The target is an acyltransferase from Campylobacterales.

Target sequence: MLKKYFLEYLDQFIYSFLYKNVGIMPIRLCKFIAVYYPDARIRKLYWERMGVQFGKNSFANIGLNIIFNRIENIKVFIGNNVSIARDCTLIVDSGPCNNSFLLDCEYVKNKLIHDGDAKIIIEDDVWIGANVTIMPNVKIKKGSIIGACSLVTKDTEEYTIYAGTPAKKIKKIL

Starting minibinder sequence: DELTPEEARLFFGSEEDAQEHADFLVETGDPREFLKNQPPAARRARKIVFSSLPNLSPEMREVLDEF

This is the structural model for those sequences.
Amino acid sequence: MLKKYFLEYLDQFIYSFLYKNVGIMPIRLCKFIAVYYPDARIRKLYWERMGVQFGKNSFANIGLNIIFNRIENIKVFIGNNVSIARDCTLIVDSGPCNNSFLLDCEYVKNKLIHDGDAKIIIEDDVWIGANVTIMPNVKIKKGSIIGACSLVTKDTEEYTIYAGTPAKKIKKIL
Amino acid sequence: DELTPEEARLFFGSEEDAQEHADFLVETGDPREFLKNQPPAARRARKIVFSSLPNLSPEMREVLDEF
Repeated sequence: MLKKYFLEYLDQFIYSFLYKNVGIMPIRLCKFIAVYYPDARIRKLYWERMGVQFGKNSFANIGLNIIFNRIENIKVFIGNNVSIARDCTLIVDSGPCNNSFLLDCEYVKNKLIHDGDAKIIIEDDVWIGANVTIMPNVKIKKGSIIGACSLVTKDTEEYTIYAGTPAKKIKKIL
Repeated sequence: DELTPEEARLFFGSEEDAQEHADFLVETGDPREFLKNQPPAARRARKIVFSSLPNLSPEMREVLDEF
């Protein structure tokens, strides 16, 4: 009995600590908390602290991972009433940092590396299934539904279901 | 045109994940506004999944019955 009440108090204390200290939390810890903390309110708060924009009623389940080259270049815009299921990945930018030959390659520099210019936009009322990956510069348009385990490489149409790797239009909802 | 219950469940992951989402809407959001603005197929899928949750709050159940 006493152990149970202490653990419940500690859980509430940790929540309050994370909530009150979001503004001063070191960035490395912010990402860990934003991805893994088992409370959606705290996860959303910490993604917002890192520069992700979330609209009203928008929810991301545990395991949302955002991949970027520089923290200041997290350009992710999530509208209202969006639902993102667990273990989704948003790839804003990446590069072959361990290969100087590839880094100097004109094709890689000009076609594959976005150098902070890329963004991901998820418009209002979108529903993204579990384990979805979204590529850089993709706009998920209003009311779209993305099936689980899909790879989204191009903009969607409004109110349309997409699925697959790569994701393809399945059917229009409206 | 509509998602089956099993297809809808694939979008939410586990029952625990769906429970967390339902609780989030009640505690910090506006569950009625959320459901009202969902496309019809998504709304039906959410109603099916949320209605099956073992710990669904009375507030959420009342909201789901409106749709």

All structures here, and all verdicts on whether a replacement helps binding, are computed rather than measured.

What does E2S+F24V do to the starting binder? E2, in a loop, grazes target K171, while F24 in helix 2 rests against target R41 and F59.

Result: The variant ranks lower and cannot be placed reliably on the target. Valine probably lacks the ring's reach, though E2S may contribute.

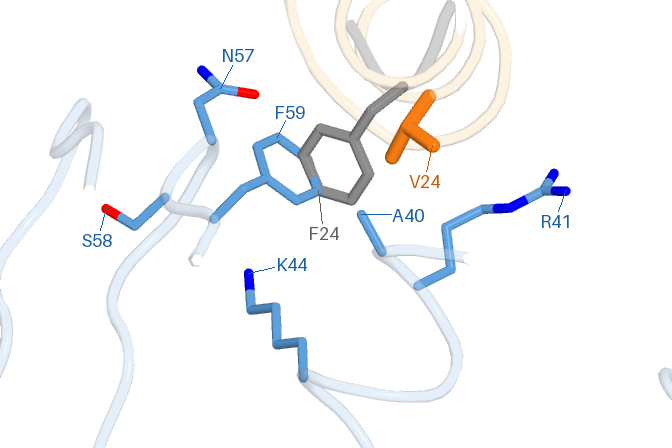
F24V near target R41 and F59, with the old side chain gray, the new one orange and target residues blue. Dashes in these pictures mark polar contacts in a single prediction; the text counts only contacts that most of the models share.

How does F11L+R46Y fare? F11 in helix 1 lies against target W127, G129 and I145 through G147. R46 in helix 4 touches target W127 and hydrogen-bonds to target S83.

Result: It ranks higher and becomes the running best. L11 keeps target W127 and I145, Y46 keeps W127 but loses the hydrogen bond, and binder E2 and E7 engage target K171. Tyrosine may suit the tryptophan surface, but either replacement could be responsible.

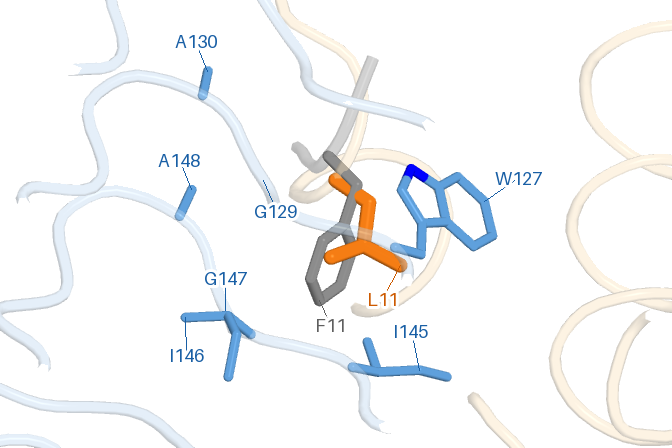
F11L beside target W127 and I145.

What follows from F34N? In helix 3, F34 covers target N57 and N81.

Result: The design ranks far lower, with no dependable bound structure. Although these neighbors are polar, their flat amides seem to favor a broad ring over another amide.

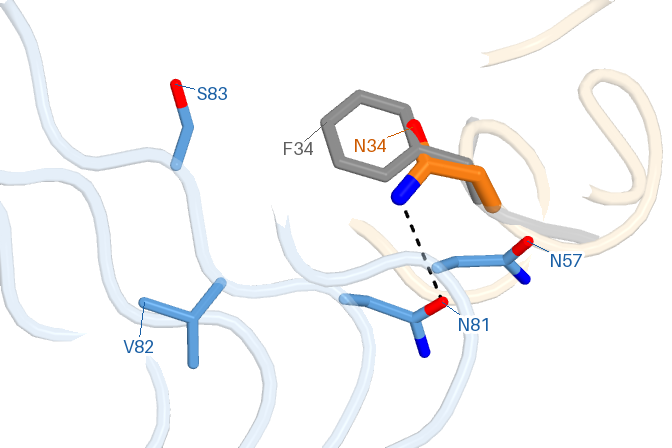
F34N beside target N57 and N81.

What about H21M+F34Y? Besides altering that same ring, this replaces helix 2's H21, which touches target F59 and hydrogen-bonds to target S83.

Result: This pair ranks far lower, and its placement is uncertain. Methionine may forfeit the hydrogen bond, or tyrosine's hydroxyl may not fit.

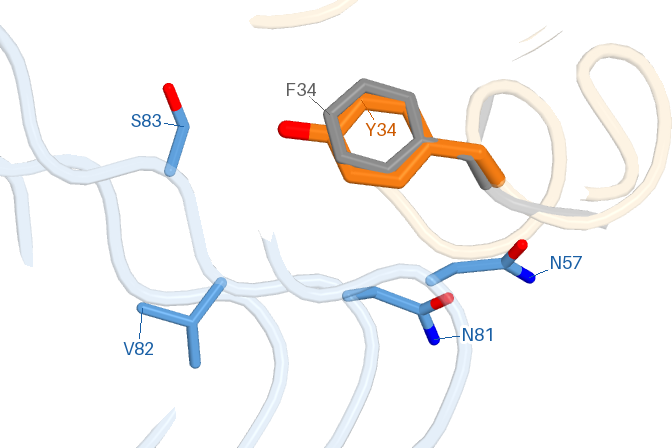
F34Y beside target N57 and N81.

Where does L11Y+D17E land? L11 touches target W127 and I145. D17 in helix 2 makes a salt bridge with target R86 and a backbone hydrogen bond to target N61.

Result: Lower than the running best. Y11 adds target G147 and E17 keeps its bridge, but the N61 bond goes, as does binder E7's bridge to target K171. Either larger side chain may shift the fit.

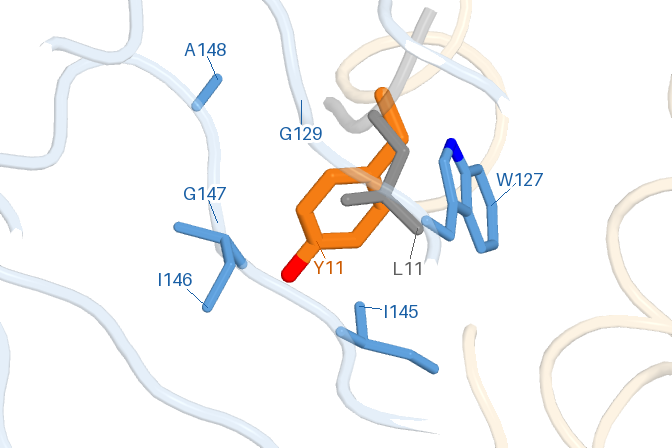
L11Y near target W127, I145 and G147.

What happens with H21N+T28E? Both lie in helix 2, H21 against target F59 and S83, and T28 against target R41.

Result: The pair ranks higher and is carried forward. N21 preserves the hydrogen bond to target S83, and E28 touches target R41. Binder L11 gains a backbone-to-backbone hydrogen bond with target A130, and binder L25 reaches target N57, while the bonds to target K171 disappear. A compact amide may allow closer seating, and glutamate may complement arginine's charge.

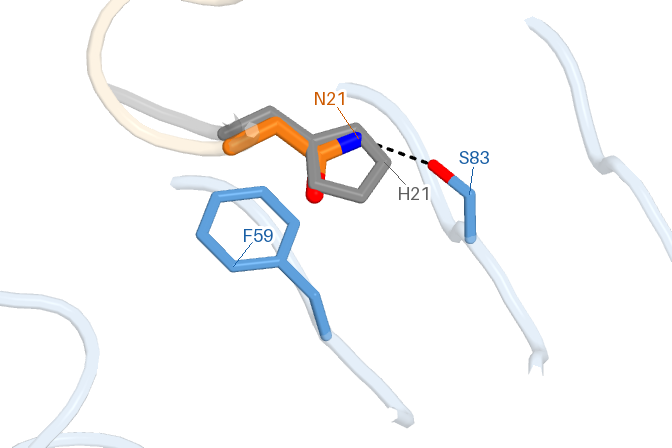
H21N beside target F59 and S83.

How does Q38M compare? The loop residue Q38 hydrogen-bonds to the backbone of target N81.

Result: It ranks far lower, and no convincing complex emerges. Methionine has similar length but no amide, suggesting that the hydrogen bond matters.

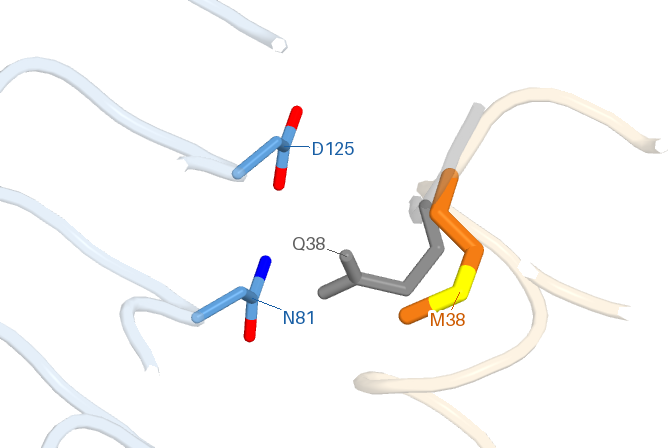
Q38M near target N81 and D125.

What comes of L11F+D17E? L11 now meets target W127, G129, A130, I145 and G147, while D17 holds target N61 and R86.

Result: The ranking is far lower, with no trustworthy binding arrangement. Added bulk at either site may be the cause.

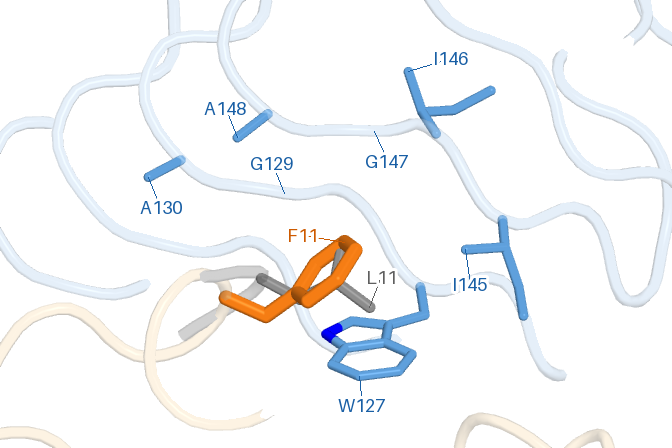
L11F near target W127, A130 and I145.

And L11F+A41M? The same leucine changes, now together with helix 4's A41, which only brushes target I173.

Result: This variant ranks lower. F11 retains leucine's contacts and M41 reaches target I161 and K171, so the contacts do not explain the drop.

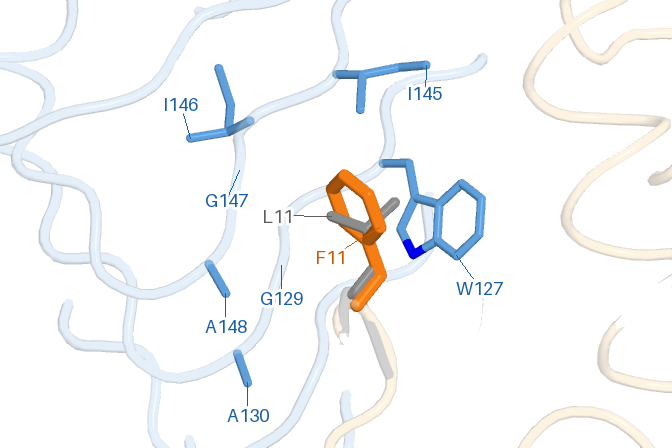
L11F among target W127, G129 and G147.

What is the effect of E7F+S52D? Neither E7 in helix 1 nor S52 in helix 4 now touches the target consistently.

Result: Ranking higher, this becomes the running best. F7 skims target I145 and I161, D52 makes no lasting contact, and binder F24 gains target A40. The new ring may shield nonpolar surface, though its contact is light and its effect is not isolated.

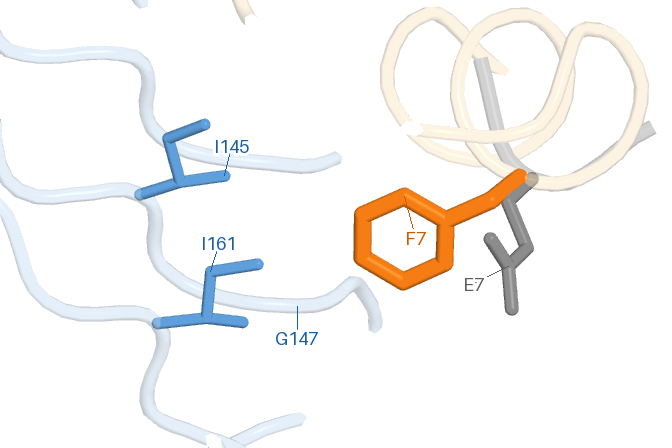
E7F near target I145 and I161.

How does L25I do? L25 in helix 2 leans on target N57.

Result: It ranks lower. I25 loses that contact and binder F24 loses target K44, although binder Y46 gains a hydrogen bond to target S83. Branching nearer the backbone probably fits less well here.

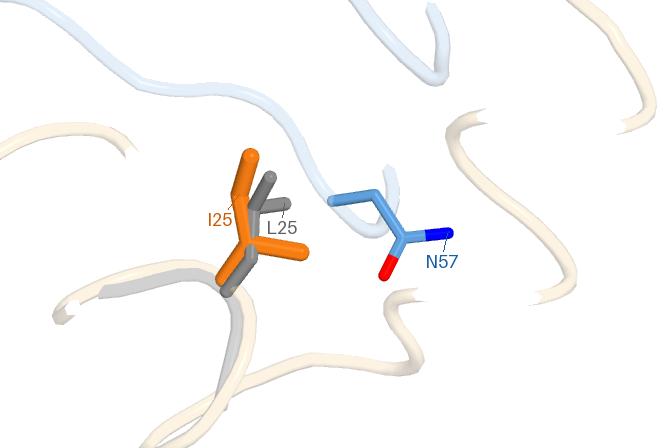
L25I near target N57.

What does L10S bring? L10 in helix 1 makes only glancing contact with target A148.

Result: The design ranks higher, and serine is kept. Its contact is equally faint, while binder F7 takes over from binder L3 against target I145. The smaller side chain may let that ring settle.

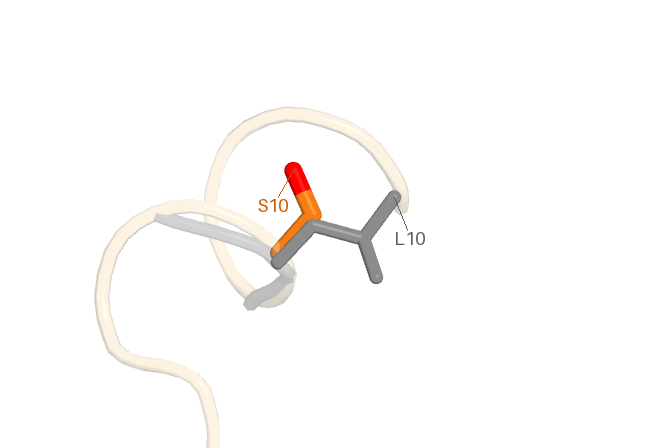
L10S, with no target residue near enough to draw.

Where does F12Y+F24Y stand? F12 in helix 1 touches target W127, and F24 spans target A40, R41, K44, S58 and F59.

Result: It ranks about level, so the running best stays. Y12 keeps target W127. Y24 retains target R41 and F59 and hydrogen-bonds to K44, but gives up A40 and S58. New polar contacts, including those from binder E20 and E28, may offset the lost packing.

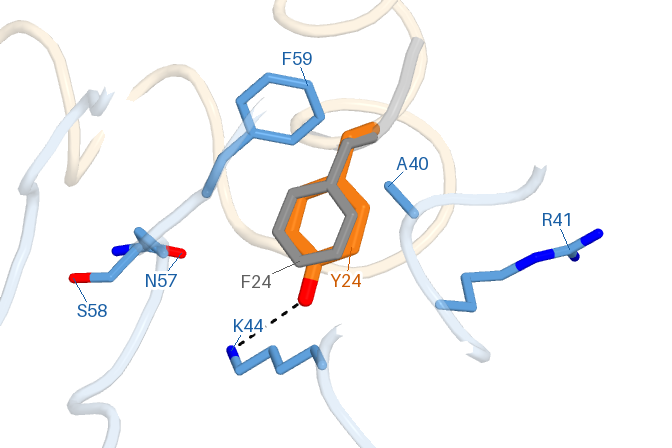
F24Y near target R41, K44 and F59.

How does N21F+Y46M turn out? N21 touches target F59 and hydrogen-bonds to target S83, while Y46 lies against target S83 and W127.

Result: The pair ranks far lower. F21 touches the same partners without the hydrogen bond, M46 keeps only target W127, and binder F24, L25 and P39 lose contacts. Disruption around target S83 may spread along the interface.

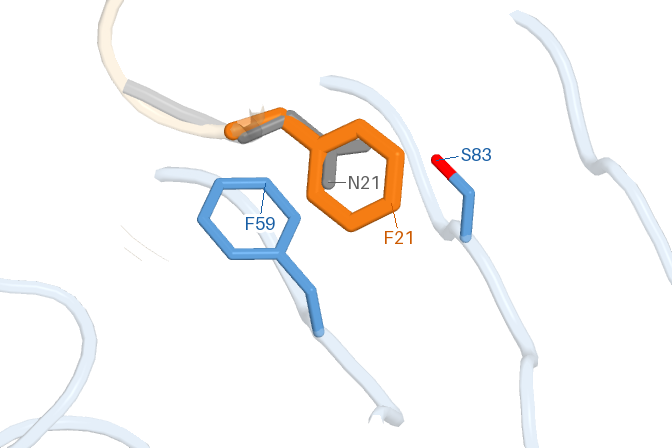
N21F beside target F59 and S83.

What does F7L+D17Y yield? F7 rests on target I145, and D17 bonds to target N61 and R86.

Result: A far lower ranking. L7 has no persistent contact, and Y17 touches target N61, I62 and R86 without the salt bridge or backbone hydrogen bond. Losing the charge pair is a plausible cause, though F7L may share the blame.

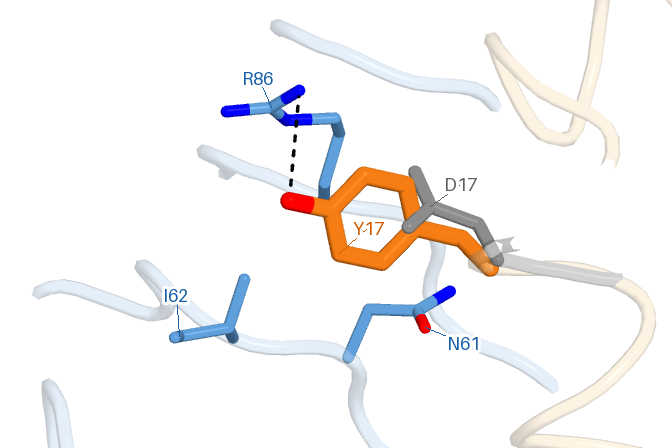
D17Y near target N61, I62 and R86.

The best design overall carries E7F+L10S+F11L+H21N+T28E+R46Y+S52D. It ranks far higher than the start, and its interface is predicted with confidence.

Final sequence: DELTPEFARSLFGSEEDAQENADFLVEEGDPREFLKNQPPAARRAYKIVFSDLPNLSPEMREVLDEF

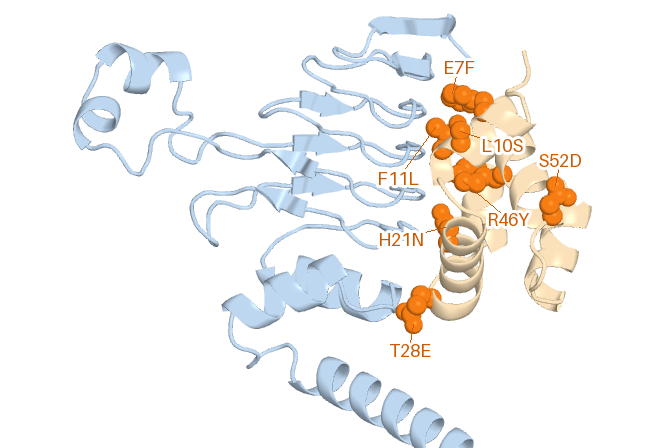
The final complex, with the target pale blue, the binder pale orange and side chains that differ from the start as orange spheres.

The predictions favor a binder that covers the target's W127 and I145 surface with nonpolar or aromatic side chains, here F7, L11, F12 and Y46, with a small serine at position 10. They also favor an aromatic ring at binder position 24 over target R41 and F59, leucine at 25 against target N57, and phenylalanine at 34 across target N57 and N81.

The favored polar contacts pair binder D17 with target R86, binder N21 with target S83, and binder Q38 with the backbone of target N81, while the binder's acidic E20, E27 and E28 face target R43 and R41. The clearest replacements to avoid are F34N, Q38M and, less severely, L25I. Larger residues at binder positions 11 and 17, nonpolar ones at 21 and valine at 24 also look unfavorable, although that evidence comes only from paired replacements.